The surface covered by this nanobody was largely helical, a patch of leucines, alanines and threonines bordered by charged side chains and loops. It belonged to a phasin domain-containing protein from Massilia. Every structure and binding verdict here was computed; none was measured.

Target sequence: MERDENKRQPSSNDGPAGQAGSSVDRLRPWRRISSQLVALIGESGFCALFGRALRTMAVRYEWLSVNAARKSIDGLLSELERDLAGAERAMADIANAELLNTFTRQLSTLIGEALTARLLAHATAPEQDGPEDVQEHK

Starting nanobody, numbered sequentially rather than by an antibody scheme: EVQLVESGGGLVQPGGSLRLSCVGSGRTSSFISMGWYRQAPGQEPEFLARIFFGNITEYADSVKGRFTISRDLAKSTVYLQMDYLKPEDTAVYYCNARLLADFSDAWGQGTQVTVSS

This is the structural model for those sequences.
């Protein structure tokens, strides 16, 4: 058996989870999704869905002060980043995940599950790094 | 910090069914997706199924209609129901989760599924 896929699985990202570092980029999925989605539904479409998702969560997350009527992606995401950075880490993660969950559910009702899945797969892929999608395995 | 624990593998006859489970630990609410891959000896790894936030699912064509992915929204648990199993489904099955924080992958240790008469 030749290839000892080292247990980190190595050559690519199969090693230890995550980059170390003190900062968590909670906005990365949002930037990736918005970048894909603008070509399809425009900035105004993204902002409308984002604002709707915020309003859906408003009662449960009163500490989010993002202006749900804002008409720029950069404005919405900048305000979200500020609110999440000011919250307890676990609560910020939970709120961000719920907002992503709500947003994508609403998107799926608008454009259908198949297209939504394709967009999410593309938007959340690791950066291009080689032919192996699951680096060696181990 | 993130660990994934698979269970449910084993020996099954052709035509049979098996259900795999994978429990994530740590900050499990922070996953973009959870899913399943498999690898048979001497083969490239194969994507099988994935479930994203919003319960959006994706399947490889090779298993569509026979395998069903689902999750427990209250926990970071993903399941793979495998029906009408064939000998060519014999492989080690790996749970995967993609992390929200940096899009890196976490992997389980794998569970063996053997389909043999």
């Amino acid at each position: 058996m030749e290839r000892d896929e080292n247990k980190r699985q190595p050559s690519s990202n199969d090693g230890p989870a995550g980059q170390a570092g003190s900062s968590v980029d909670r906005l990365r999925p949002w930037r990736r999704i918005s970048s894909q989605l603008v070509a399809l539904i425009g900035e105004s479409g993204f902002c409308a869905l984002f604002g709707r998702a915020l309003r859906t969560m408003a009662v449960r997350y009163e500490w989010l002060s993002v202006n749900a009527a804002r008409k720029s992606i950069d404005g919405l995401l900048s305000e979200l980043e500020r609110d999440l950075a000011g919250a307890e880490r676990a609560m910020a993660d939970i709120a961000n995940a719920e907002l992503l969950n709500t947003f994508t559910r609403q998107l799926s009702t608008l454009i259908g599950e198949a297209l939504t899945a394709r967009l999410l797969a593309h938007a959340t892929a690791p950066e291009q790094d080689g032919p192996e999608d699951v680096q060696e395995h181990k | 910090e993130v660990q994934l624990v698979e269970s449910g593998g084993g020996l099954v006859q052709p035509g049979g069914s098996l259900r795999l489970s994978c429990v994530g630990s740590g900050r499990t609410s922070s996953f973009i997706s959870m899913g399943w891959y498999r690898q048979a000896p001497g083969q490239e790894p194969e994507f099988l199924a994935r479930i994203f936030f919003g319960n959006i699912t994706e399947y490889a064509d090779s298993v569509k209609g026979r395998f069903t992915i689902s999750r427990d929204l209250a926990k970071s648990t993903v399941y793979l129901q495998m029906d009408y199993l064939k000998p060519e489904d014999t492989a080690v099955y790996y749970c995967n989760a993609r992390l929200l924080a940096d899009f890196s992958d976490a992997w389980g240790q794998g569970t063996q599924v053997t389909v043999s008469s």

Initially, the binder's CDR2 loop laid Phe52, Phe53 and Ile56 around the target's Leu120 and made hydrogen bonds to its Asn101, Thr104 and Glu113. CDR3 reached the target's Arg28, Pro29 and Arg32 and, along with CDR1, its Thr124. Each candidate was built on the best design so far, called the parent.

The first candidate changed phenylalanine 53 to isoleucine, glutamate 58 to tyrosine and leucine 100 to methionine. Our model estimated that these replacements greatly diminished binding. No reliable pose emerged. The binder's Phe53 had lain against the target's Ile33, Leu100, Thr104 and Leu120, and a smaller, branched side chain may have filled that space poorly, although either accompanying replacement could have contributed.

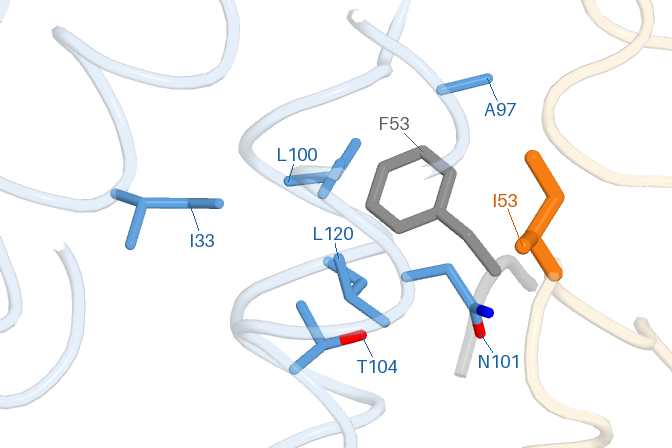
Phenylalanine 53 to isoleucine near the target's Leu100, Thr104 and Leu120, with the old side chain gray, the new one orange and target residues blue. Dashes in these pictures mark polar contacts in a single prediction; some don't hold up in repeat predictions, and the text doesn't count them.

With glutamate 58 to aspartate and aspartate 102 to proline, predicted affinity decreased sharply. The binder could not be placed with confidence. Its Asp102 had made a backbone hydrogen bond to the target's Arg28, whereas its Glu58 had only grazed the target's Ala121. Proline restricts backbone geometry and might have distorted CDR3.

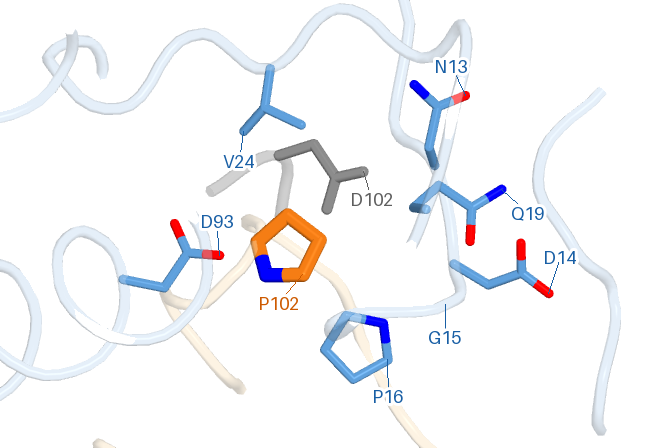
Aspartate 102 to proline, with the target's Pro16, Gln19 and Val24.

The candidate carrying phenylalanine 103 to glycine and serine 104 to threonine was modelled as a weaker binder than the parent. The binder's Phe103 had nestled among the target's Arg28, Pro29, Arg32 and Thr124. Glycine, having no side chain, kept only glancing contact, and the pose moved. Neither residue at binder position 104 touched the target steadily, suggesting that the missing ring mattered more.

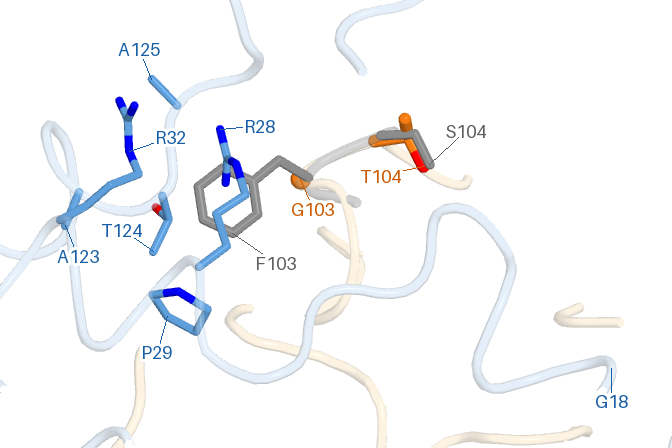
Phenylalanine 103 to glycine and serine 104 to threonine, with the target's Arg28, Pro29, Arg32 and Thr124.

After arginine 98 to lysine and serine 104 to aspartate, one would expect much weaker binding than the parent's. The binder's Arg98 had hydrogen-bonded to the target's Thr124 backbone and leaned on its Pro126. Lysine kept the charge with a different shape, and aspartate added a negative charge, but without a dependable pose their effects could not be separated.

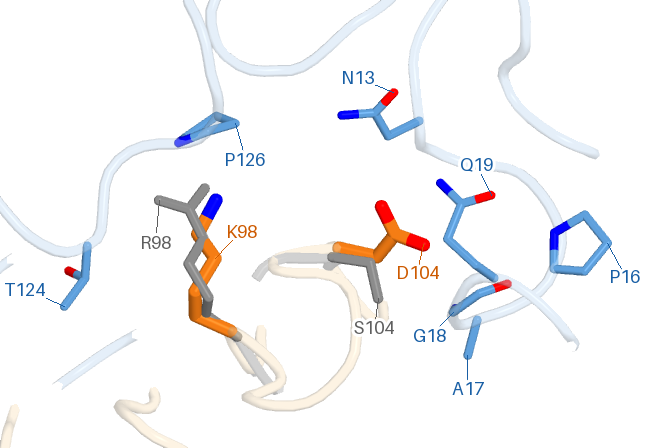
Arginine 98 to lysine and serine 104 to aspartate, laid onto the parent's pose, with the target's Gly18, Thr124 and Pro126.

A candidate with glutamate 58 to tryptophan and leucine 100 to tyrosine was predicted to bind about as avidly as the parent. The binder's Trp58 reached the target's Ala117 and Arg118, while its Tyr100 traded the target's Pro29 and Leu100 for Val24, Arg26 and Asp93. The pose shifted and the backbone bond to the target's Arg28 disappeared, so gains and losses may have cancelled. The parent was retained.

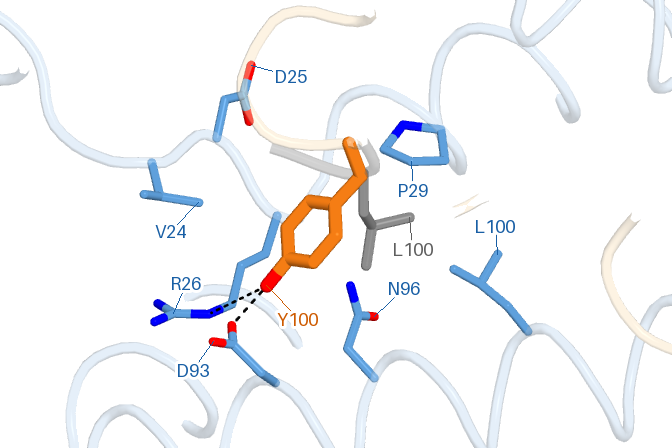
Leucine 100 to tyrosine, with the target's Val24, Arg26, Pro29 and Asp93.

Serine 104 to threonine, made alone, left computed affinity essentially unchanged. Neither side chain engaged the target consistently, and the parent stayed. This result pointed to the glycine at binder position 103 as the likely cause of the earlier paired decline.

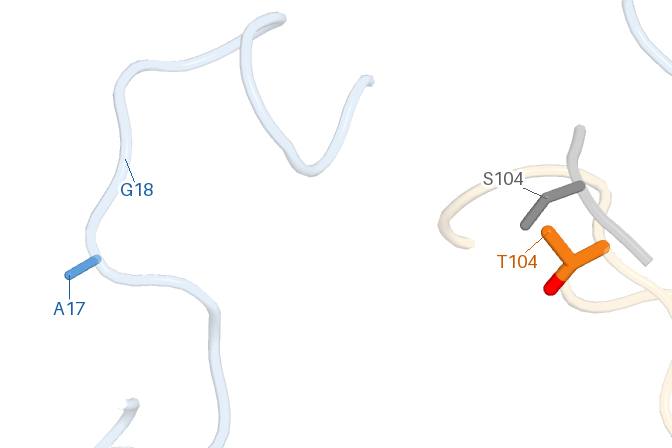
Serine 104 to threonine, with the target's Ala17 and Gly18.

For phenylalanine 52 to tryptophan, alanine 101 to glycine and aspartate 102 to isoleucine, our model estimated a large loss of binding. It found no convincing pose. The binder's Phe52 had rested on the target's Leu120 and Ala121, where a double ring might have been too bulky. The other two replacements could equally have unsettled CDR3.

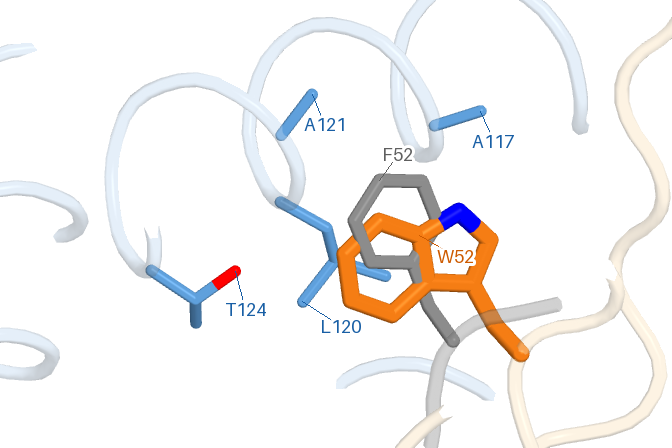
Phenylalanine 52 to tryptophan, with the target's Ala117, Leu120, Ala121 and Thr124.

With isoleucine 32 to phenylalanine and serine 104 to threonine, predicted affinity fell steeply. The complex had no trustworthy arrangement. Because the threonine had been neutral alone, suspicion fell on binder position 32, where isoleucine had sat against the target's Thr124 and a rigid ring perhaps lacked room.

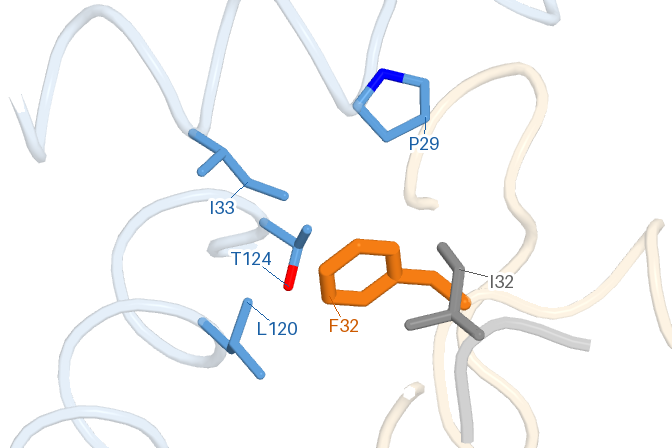
Isoleucine 32 to phenylalanine, with the target's Pro29, Ile33, Leu120 and Thr124.

Glutamate 58 to leucine, on its own, gave a weaker predicted binder than the parent. The leucine found the target's Ala117, a reasonable nonpolar partner. However, the pose shifted, the binder's Arg98 lost its bond to the target's Thr124, and the two chains' Leu100 residues separated. The local gain apparently did not cover these distant losses.

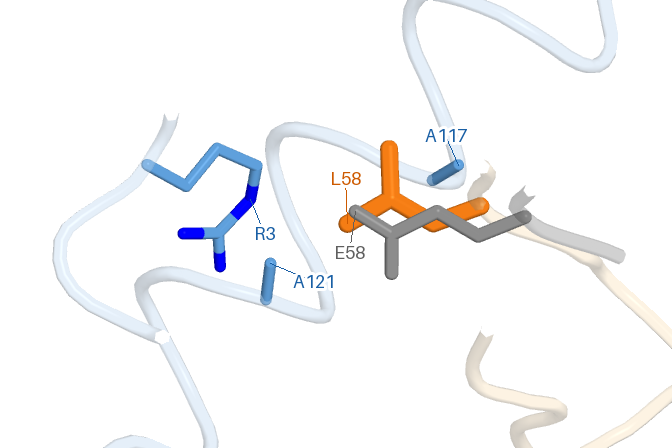
Glutamate 58 to leucine, with the target's Arg3, Ala117 and Ala121.

Given serine 29 to tyrosine, arginine 98 to serine and leucine 100 to valine, one would expect far looser binding. No pose was credible. The binder's Ser29 had merely brushed the target's Ile94 and Ala97. Enlarging it while shortening two CDR3 side chains that touched the target could have created both crowding and gaps.

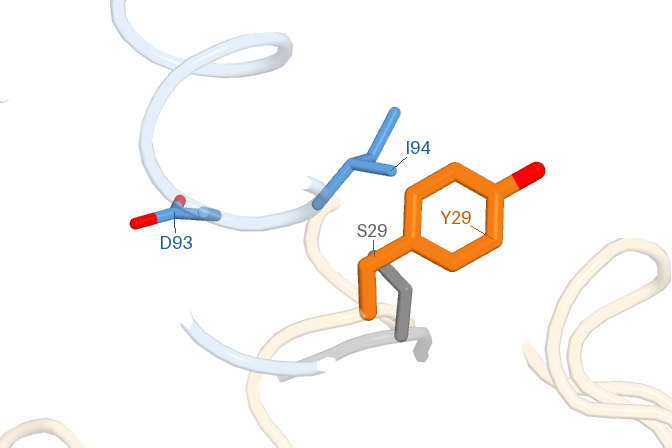
Serine 29 to tyrosine, with the target's Asp93 and Ile94.

The candidate combining phenylalanine 52 to tyrosine, arginine 98 to leucine and phenylalanine 103 to tryptophan was predicted to bind more avidly than the parent. The binder's Tyr52 kept the target's Leu120 and Ala121, and its Leu98 met the target's Thr124 through packing instead of a hydrogen bond. Trp103 offered a broader ring to the target's Arg28, Pro29, Arg32 and Thr124, plausibly suiting the proline and the flat arginine side chains. In a shifted pose, the binder's framework Tyr37 also reached the target's Asn6 and Arg8. No single replacement could be credited, and all three passed into the new parent.

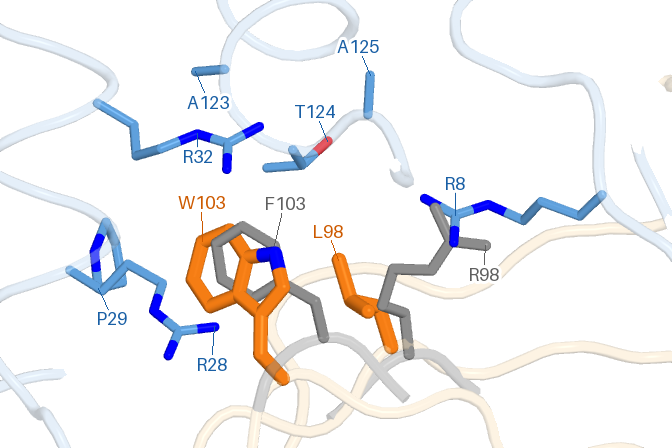
Phenylalanine 103 to tryptophan and arginine 98 to leucine, with the target's Arg28, Pro29, Arg32 and Thr124.

Glutamate 58 to leucine, tried on this parent, raised computed affinity. The binder gave up a hydrogen bond from Glu58 to the target's Asn6 for leucine packing against its Ala117. The binder's Tyr37 switched its bonding to the target's Glu5, and its Arg27 gained contact with the target's Ala90. This time the pose held, which may explain why the same replacement fared differently. Leu58 was carried forward.

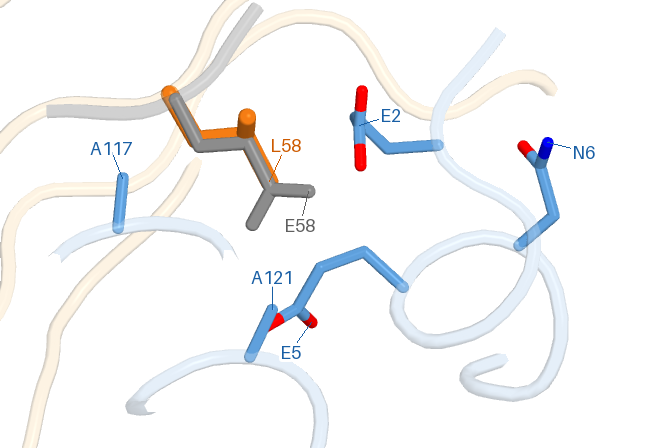
Glutamate 58 to leucine, with the target's Glu5, Asn6 and Ala117.

Our model estimated that leucine 58 to isoleucine, tyrosine 59 to phenylalanine and aspartate 105 to glutamate diminished binding. The binder's Ile58 still touched the target's Ala117 and added its Met1, Phe59 remained peripheral, and Glu105 preserved a salt bridge to the target's Arg8. CDR1 lost packing against the target's Ala90 and Asp93, but CDR3 gained some, so the contacts did not clearly explain the decline.

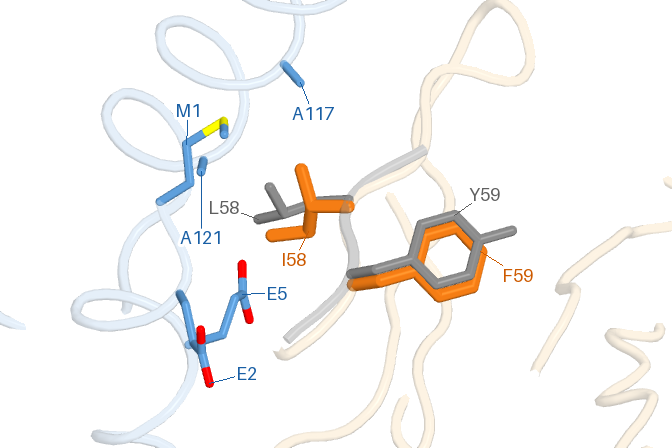
Leucine 58 to isoleucine and tyrosine 59 to phenylalanine, with the target's Met1, Glu2 and Ala117.

With tyrosine 52 to serine and threonine 57 to serine, predicted affinity dropped greatly. The binder's placement became uncertain. Its Tyr52 had covered the target's Leu120 and Ala121 and bonded to its Glu5, while Thr57 had bonded to the target's Glu113. Serine kept a hydroxyl at both positions, making the lost ring the likelier, though unproven, cause.

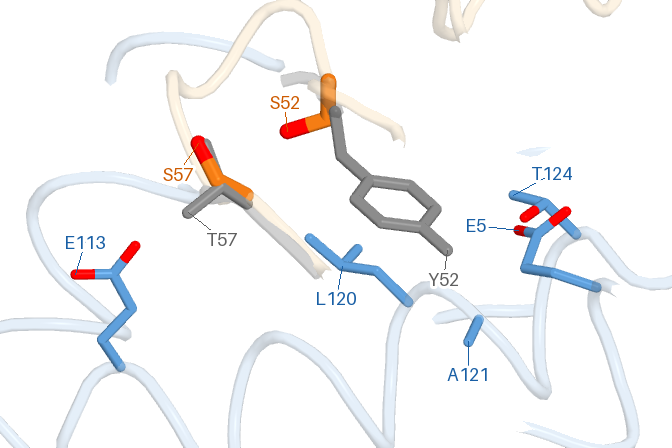
Tyrosine 52 to serine and threonine 57 to serine, laid onto the parent's pose, with the target's Glu5, Glu113, Leu120 and Ala121.

The candidate with aspartate 102 to tyrosine and aspartate 105 to tyrosine was modelled as a stronger binder than the parent. The binder's Asp102 had by then no steady partner, whereas Tyr102 lay against the target's Pro16. Tyr105 exchanged the salt bridge with the target's Arg8 for packing on its Pro126 and a hydrogen bond to its Glu136. Aromatic rings pair well with prolines, which perhaps outweighed a shift that brought the binder's Arg27 near the like-charged Arg26 and Arg89 of the target. Both replacements were kept.

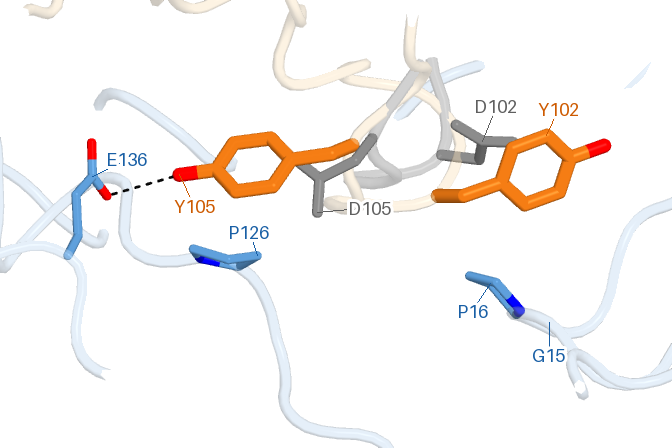
Aspartate 102 to tyrosine and aspartate 105 to tyrosine, with the old binder laid onto the new pose beside the target's Pro16, Pro126 and Glu136.

That candidate was the best overall, with a confidently modelled interface and far stronger predicted binding than the start. It had acquired Tyr52, Leu58, Leu98, Tyr102, Trp103 and Tyr105.

Final sequence: EVQLVESGGGLVQPGGSLRLSCVGSGRTSSFISMGWYRQAPGQEPEFLARIYFGNITLYADSVKGRFTISRDLAKSTVYLQMDYLKPEDTAVYYCNALLLAYWSYAWGQGTQVTVSS

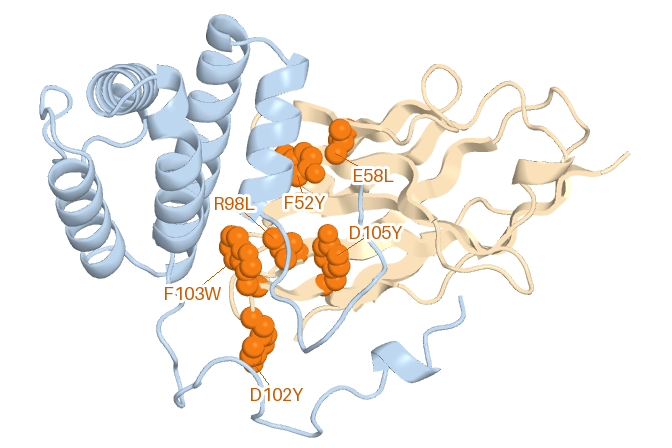
The whole final complex, target pale blue and binder pale orange, with side chains that differ from the start as orange spheres.

The predictions favored nonpolar and aromatic coverage of this target. In CDR2, that meant single rings at binder positions 52 and 53, over the target's Leu120 and Ala121 and its Leu100 and Thr104 respectively, with Ile56 and Leu58 beside the target's Ala117. In CDR3, it meant a large ring at 103 among the target's Arg28, Pro29 and Arg32, leucines at 98 and 100, and tyrosines at 102 and 105 against target prolines. Polar support came from the binder's Gly54 and Arg71 at the target's Asn101, and from its Arg50 and Tyr105 at the target's Glu136.

The predictions disfavored stripping the ring from binder position 52, 53 or 103, putting proline at 102, or enlarging Ile32, although each of these was tried only alongside other replacements. They favored leucine at 58 only once the surrounding interface had changed, so its value depended on the parent that received it.